A lysine projecting from a helix marked this site on the target, a metal-binding protein from Pseudomonadota. In the starting nanobody, the CDR3 loop paired an aspartate with its charged tip and laid leucines along it, while CDR2 faced the nearby strands.

Target sequence: MNRIRCIAITLALPLMATGHNAFATDIEINVAKTPTCGCCTAWVDHLKDRGFNVETRDVTHAELNNIKAKMDIGPGLASCHTAVVDNYFIEGHVHANEIRSLIEDAPNARGLTVPGMPIGSPGMEMGDERDAYETLLVKHDGATETYREHR

Starting nanobody: QVQLVESGGGLVQAGGSLRLSCAASGRTFSLSAMGWFRRAPGKEREFVATIRLSGENTFYTDSVKGRFTISRDHAKNTVSLQMNSLRPEDTAVYYCAASNLSILSRIEKLYDYWGQGTRVTVSA

Predicted structure:
């Protein structure tokens, strides 16, 4: 009797520690990139490692530019890949935590961008080199504001 | 250059089912995705579901997952929305939409062509 009771108590404790946050945090994100974009692939891996449900599409440069044009992502805001999540675009090497904050905050905006490919941004880790850069929130009128500073 | 025509709307009691269909005609070779949006009375149009035409990948809004199924009929160039376990909050005009883009999205701006809509009313 005591041996069976000890086993049952031990099994109950591990079950109480299990969280179901993975299902509640399964953010579905769709990414358009060109087939040969290595930093785009590294960024996709960064999201997958952090619990995102990522679908990628290899598209032509023409289709990628058309996606950007439809969402009014001009050259000064553009990067090598474009993603969509909920009602937002995610342009370029935006950190997974910033995407989560965007979804939680749910601002009235178009999306987030990290213009270009700053060294040290997610998927652009290159040894000790790090660019200073900003993640920008793009508002519906096209104005931008700093969402996060990266030094 | 692409026309979309919805059918299958109507009145149904809560818990019932309806099947919507969308027929595409014209320059349909350029289409890469088709989907459904809906507008409830007094609300903005919202995304429901979309399907990629080349690979059958699907994407649904959370409130319809497990109840609605989007599918395509390759032979008839149609997309269907099977709506099961209908609720009064599913009452809306349902619009078919199509995109030349292969990326699946809920963003209306990415859809190039739109139908006129079909009315679905779910009574308590």
């Amino acid at each position: 009797m005591n041996r069976i009771r000890c086993i049952a108590i031990t099994l109950a404790l591990p079950l109480m520690a299990t969280g179901h946050n993975a299902f509640a945090t399964d953010i579905e994100i769709n990414v358009a990139k060109t087939p040969t974009c290595g930093c785009c692939t590294a960024w996709v891996d960064h999201l997958k490692d952090r619990g995102f449900n990522v679908e990628t599409r290899d598209v032509t440069h023409a289709e990628l530019n058309n996606i950007k044009a439809k969402m009014d992502i001009g050259p000064g805001l553009a990067s090598c890949h474009t993603a969509v999540v909920d009602n937002y675009f995610i342009e370029g090497h935006v950190h997974a935590n910033e995407i989560r904050s965007l979804i939680e905050d749910a601002p009235n905006a178009r999306g987030l961008t990290v213009p270009g490919m700053p060294i040290g941004s997610p998927g652009m880790e290159m040894g000790d080199e790090r660019d200073a850069y900003e993640t920008l929130l793009v508002k519906h009128d096209g104005a931008t504001e700093t969402y996060r500073e990266h030094r | 250059q692409v026309q979309l025509v919805e059918s299958g709307g109507g009145l149904v009691q809560a818990g019932g089912s309806l099947r919507l269909s969308c027929a595409a005609s014209g320059r349909t070779f350029s289409l890469s995705a088709m989907g459904w949006f809906r507008r409830a009375p007094g609300k903005e149009r919202e995304f429901v579901a979309t399907i990629r035409l080349s690979g059958e990948n699907t994407f649904y809004t959370d409130s319809v997952k497990g109840r609605f199924t989007i599918s395509r009929d390759h032979a008839k160039n149609t997309v269907s929305l099977q709506m099961n376990s209908l609720r009064p909050e599913d009452t809306a005009v349902y619009y078919c939409a199509a995109s030349n883009l292969s990326i699946l999205s809920r963003i209306e701006k990415l859809y190039d062509y739109w139908g006129q809509g079909t009315r679905v009313t779910v009574s308590a």

All structures and binding effects described here were predicted by computation, and none was measured. Residues are numbered sequentially along each chain, without an antibody scheme. Each step was made on the running best, initially the starting nanobody.

Step 1, D112I in CDR3, made the modelled interaction far weaker. The binder's D112 had formed the salt bridge with that lysine, target K70, and the variant could not be placed reliably. Isoleucine has no charge to offer, so loss of the pair was a plausible cause.

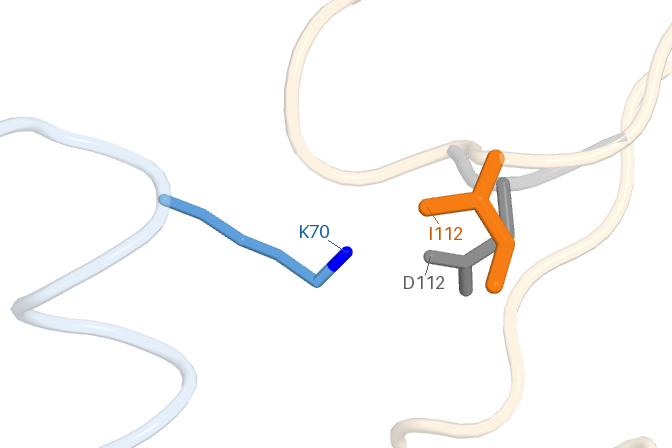
D112I beside target K70, with the variant laid onto the earlier design's pose, the old side chain gray, the new one orange and the target blue. The close-ups each come from a single predicted structure, whose polar contacts are dashed; only those that persist from model to model count as bonds in the text.

Step 2 tried I103L, which scored level with the running best and was not kept. Isoleucine had nestled against target N30, V31, I67 and V84, a largely hydrophobic patch spanning strands and helix. Leucine reached the same residues and A32, suggesting that either aliphatic shape could fit.

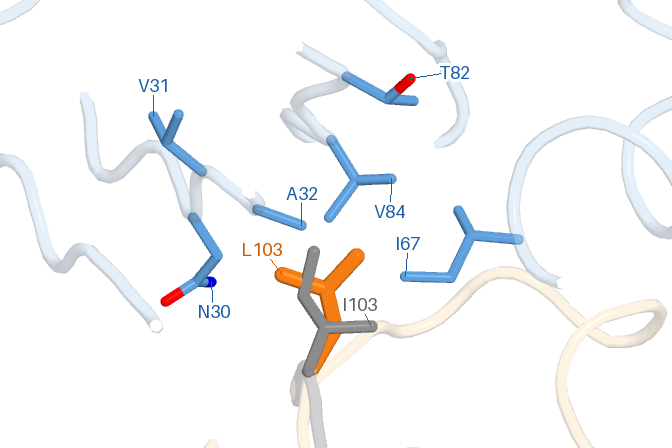
I103L among target N30, V31, A32, I67, T82 and V84.

In step 3, I103Y with R106N left the design far less likely to bind, by the model. No dependable pose replaced the one in which I103 occupied the hydrophobic patch and R106 lay against target D86 and N87. Tyrosine may have been too bulky, or neutral asparagine a poor neighbour for the aspartate, but the effects could not be separated.

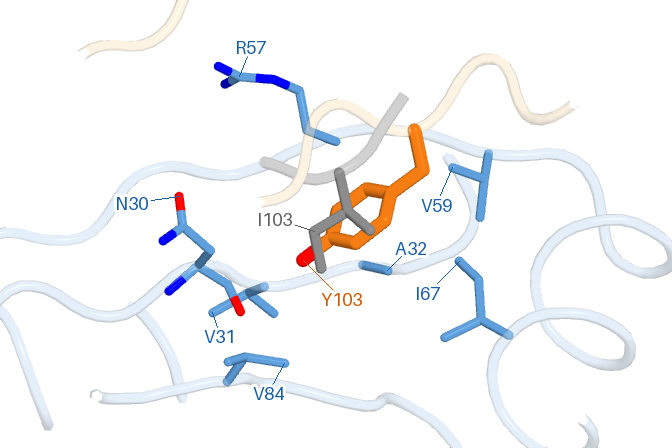
I103Y with target N30, V31, A32, R57, V59, I67 and V84.

With K109E in step 4, the modelled interface deteriorated sharply. This CDR3 lysine had made a salt bridge with target D72, despite lying near the positive target R110. The variant's placement was uncertain, but reversing the charge probably turned attraction to D72 into repulsion.

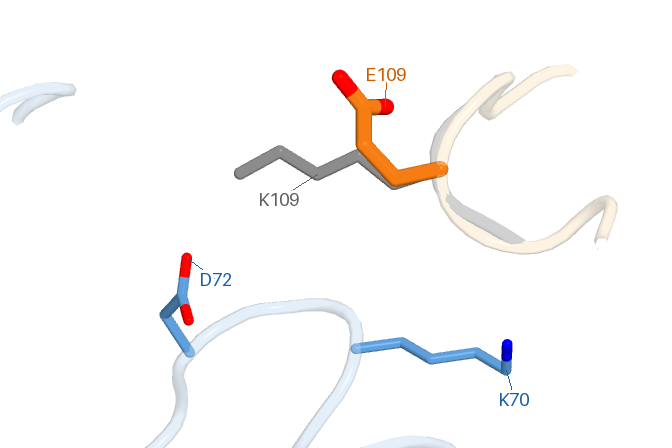
K109E near target K70 and D72, with the variant laid onto the earlier design's pose.

Step 5 combined R52Q in CDR2 with L101Y in CDR3 and scored far below the running best. Glutamine gave up the salt bridge to target E55 and hydrogen-bonded to target R57. Tyrosine still lay on the target helix at N66, I67 and K70 but lost E63, while binder S102 came against R57. Either the missing charge or the larger ring could have been responsible.

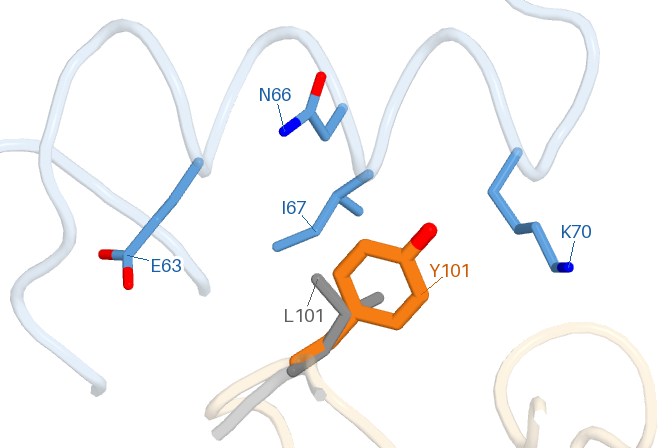
L101Y against target E63, N66, I67 and K70.

The L104N variant of step 6 was expected to be a much weaker binder. Its hydrogen bond to target N30 ran through the backbone and survived. Elsewhere in CDR3, however, L101 parted from target E63, I103 from V31 and S105 from V84. Leucine may therefore have helped hold the loop in shape.

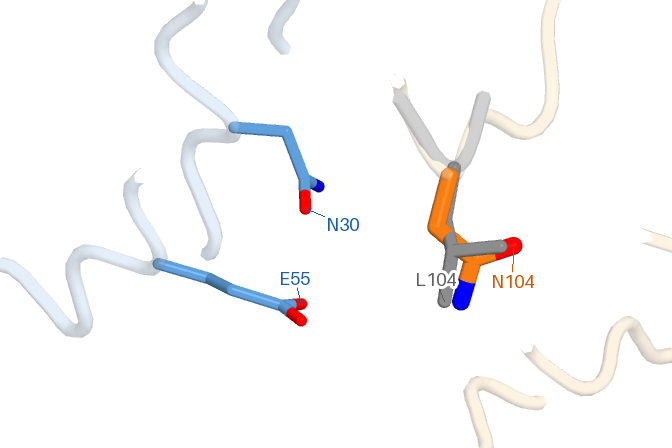
L104N near target N30 and E55.

Step 7 introduced I107R, and the modelled interaction became much weaker. Isoleucine had rested on target V84 and N87, whereas the arginine variant had no trustworthy placement. A long, charged side chain was presumably ill suited to covering the valine.

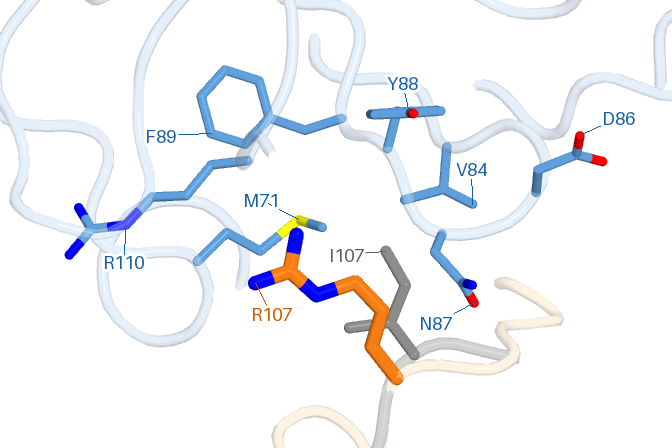
I107R with target M71, V84, D86, N87, Y88, F89 and R110.

L110Y, in step 8, scored far below the running best. Like the CDR3 leucine it replaced, tyrosine sat against target K70 and M71. The differences lay further along the loop: L101 and S102 lost hold of target E63, and S102 gained a backbone hydrogen bond to target R57. Accommodating the ring may have shifted CDR3 along the helix.

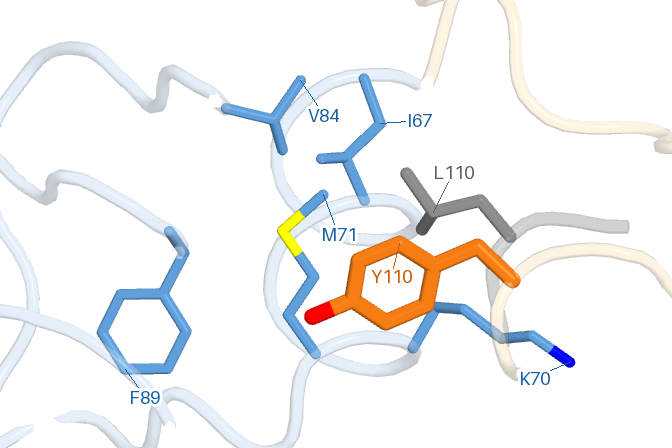
L110Y among target I67, K70, M71, V84 and F89.

Step 9 paired L104T with R106E, and the modelled interface deteriorated greatly. Threonine preserved the backbone bond to target N30, but I103 slipped off target V31 and S105 off V84, as with L104N. Glutamate lost target N87 and brought a negative charge beside D86. Binder K109 also moved away from target R110. Both a loosened loop and repulsion were plausible causes.

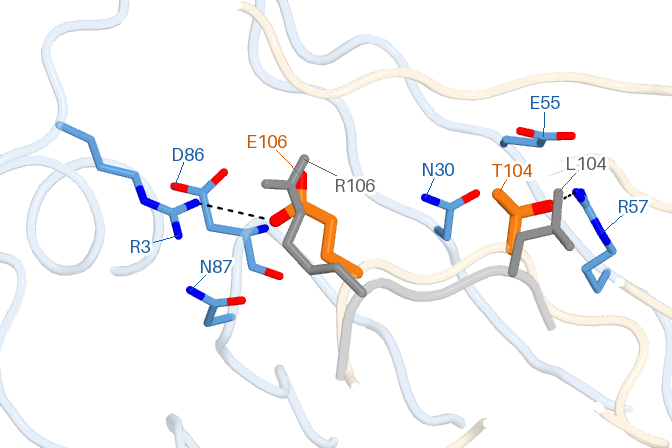
L104T and R106E with target N30, E55, R57, D86 and N87.

After S102N and I107L in step 10, the nanobody was much less likely to bind, by the model. Serine had made both side-chain and backbone hydrogen bonds with target E63, and isoleucine had covered target V84 and N87. Both edits were chemically modest, yet no reliable pose emerged. Precise shape seemed to matter at one or both positions.

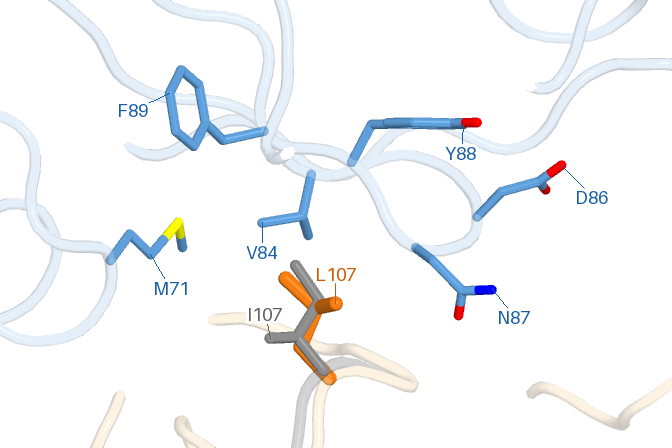
I107L with target M71, V84, D86, N87, Y88 and F89.

Step 11, L101V, improved the modelled interface and became the running best. Valine stayed against target E63, I67 and K70 while releasing N66. The neighbouring binder N100 gained hydrogen bonds to N66 and K70, and I103 reached target A32. The shorter side chain probably let the loop settle more closely on the helix.

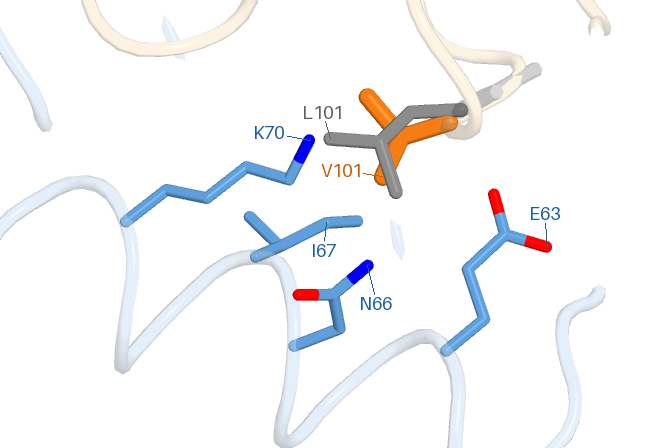
L101V against target E63, N66, I67 and K70.

In step 12, R52P made the modelled interaction weaker and was dropped. Arginine had paired with target E55 and leaned on target R57 despite their like charges, whereas proline only grazed R57. The new contacts of binder N100 and I103 also vanished. Loss of the salt bridge was a likely cause, perhaps compounded by proline's constraint on the backbone.

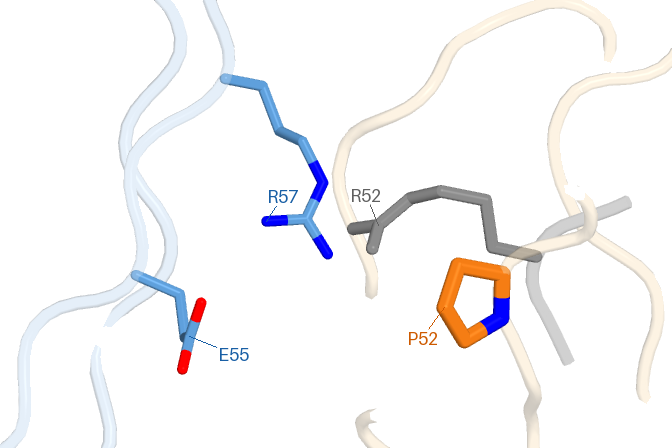
R52P beside target E55 and R57.

N100T, in step 13, left the modelled interaction about as strong as before and was not adopted. Threonine merely brushed target E63, N66 and K70, without asparagine's hydrogen bonds to N66 and K70. Those bonds thus appeared dispensable, and were unlikely to be the whole explanation for the benefit of L101V.

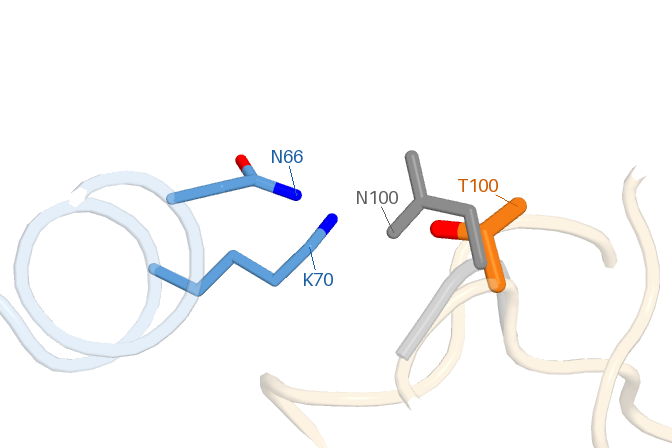
N100T near target N66 and K70.

Step 14 made N57A in CDR2 and scored about the same as the running best, which stayed in place. The asparagine's hydrogen bond to target E55 dwindled to a glancing contact. It apparently added little, perhaps because binder R52 already engaged that glutamate.

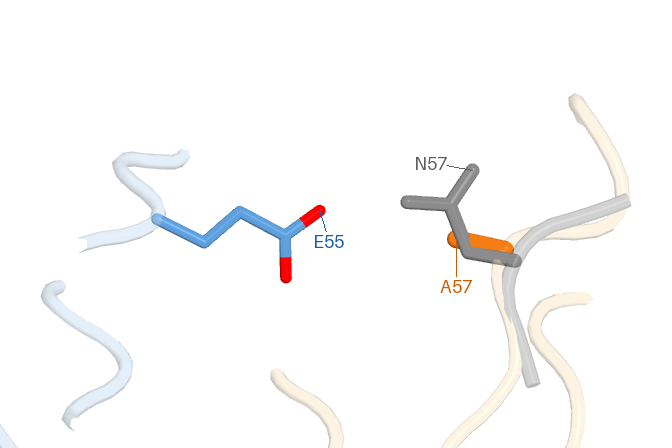
N57A beside target E55.

With G55D in step 15, the design was expected to be a stronger binder, and the edit joined L101V in the running best. The CDR2 glycine had made no lasting contact. Aspartate formed a salt bridge with target R57, which seemed to outweigh its closeness to the negative target E55.

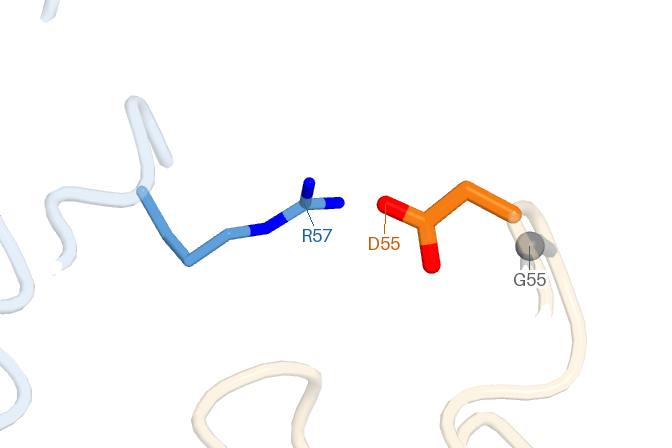
G55D beside target R57.

Step 16 tested R106E alone, and the modelled interaction weakened severely. Arginine had lain against target D86 and N87, but glutamate kept only D86, setting acid against acid. No other contact changed, which pointed to a local charge mismatch. This edit might have sufficed for the result of step 9, leaving the effect of L104T unresolved.

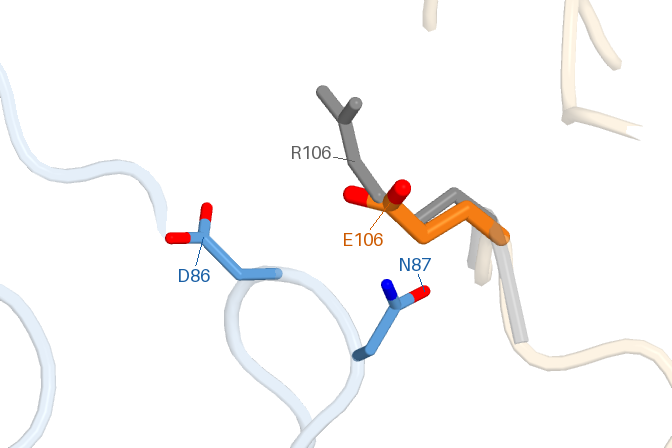
R106E against target D86 and N87.

Step 17 combined S54D and N57V in CDR2, scored above the running best and replaced it. Serine had only skimmed target R57, whereas aspartate made a salt bridge with it. Valine gave up the hydrogen bond to target E55 and found no regular partner. Meanwhile, binder D55 was no longer close to E55, S102 gained a hydrogen bond and packing with R57, and I103 traded a contact with R57 for one with target N30. The added charge pair was an attractive explanation, but neither edit was tested alone.

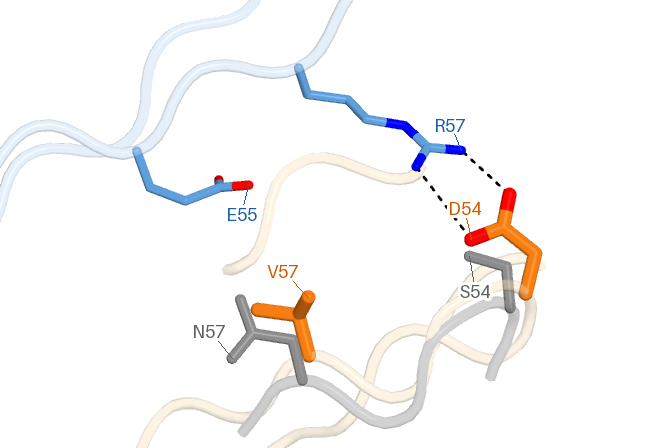
S54D and N57V with target E55 and R57.

The best design overall carried S54D, G55D, N57V and L101V. It scored far above the starting nanobody, and its interface was predicted with confidence.

Final nanobody: QVQLVESGGGLVQAGGSLRLSCAASGRTFSLSAMGWFRRAPGKEREFVATIRLDDEVTFYTDSVKGRFTISRDHAKNTVSLQMNSLRPEDTAVYYCAASNVSILSRIEKLYDYWGQGTRVTVSA

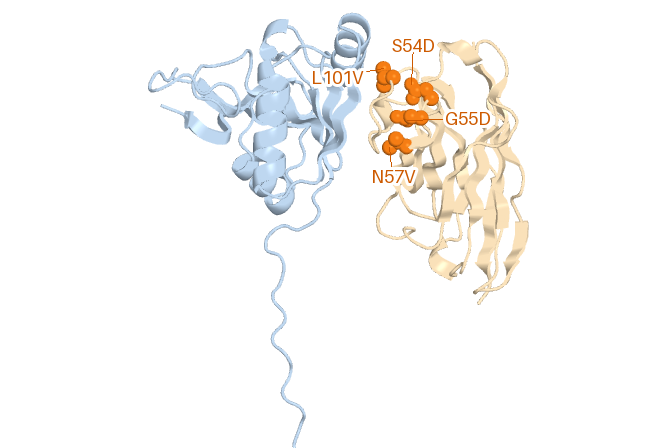
The whole final complex, with the target pale blue, the binder pale orange and the side chains that differ from the start as orange spheres.

Against this target, the predictions favored an aliphatic CDR3 core: a compact valine at binder position 101 on the helix, isoleucine or leucine at 103 on the patch around target V31, I67 and V84, isoleucine at 107 over V84, and leucine at 110 against K70 and M71. The best design also kept L104, apparently for loop shape, and S102, which hydrogen-bonded to target E63 and R57.

Around that core, they favored complementary charges: binder D112 for target K70, K109 for D72, R106 beside D86, R52 for E55, and aspartate at 55, probably also at 54, for target R57. Binder F59 and K65 met target E28 but were never varied, while positions 57 and 100 tolerated losing their hydrogen bonds. The things to avoid, by the model, were removing or reversing the paired charges, asparagine at 104, arginine at 107 and tyrosine at 110. Tyrosine at 101 or 103 was also suspect, although each was seen only alongside another edit.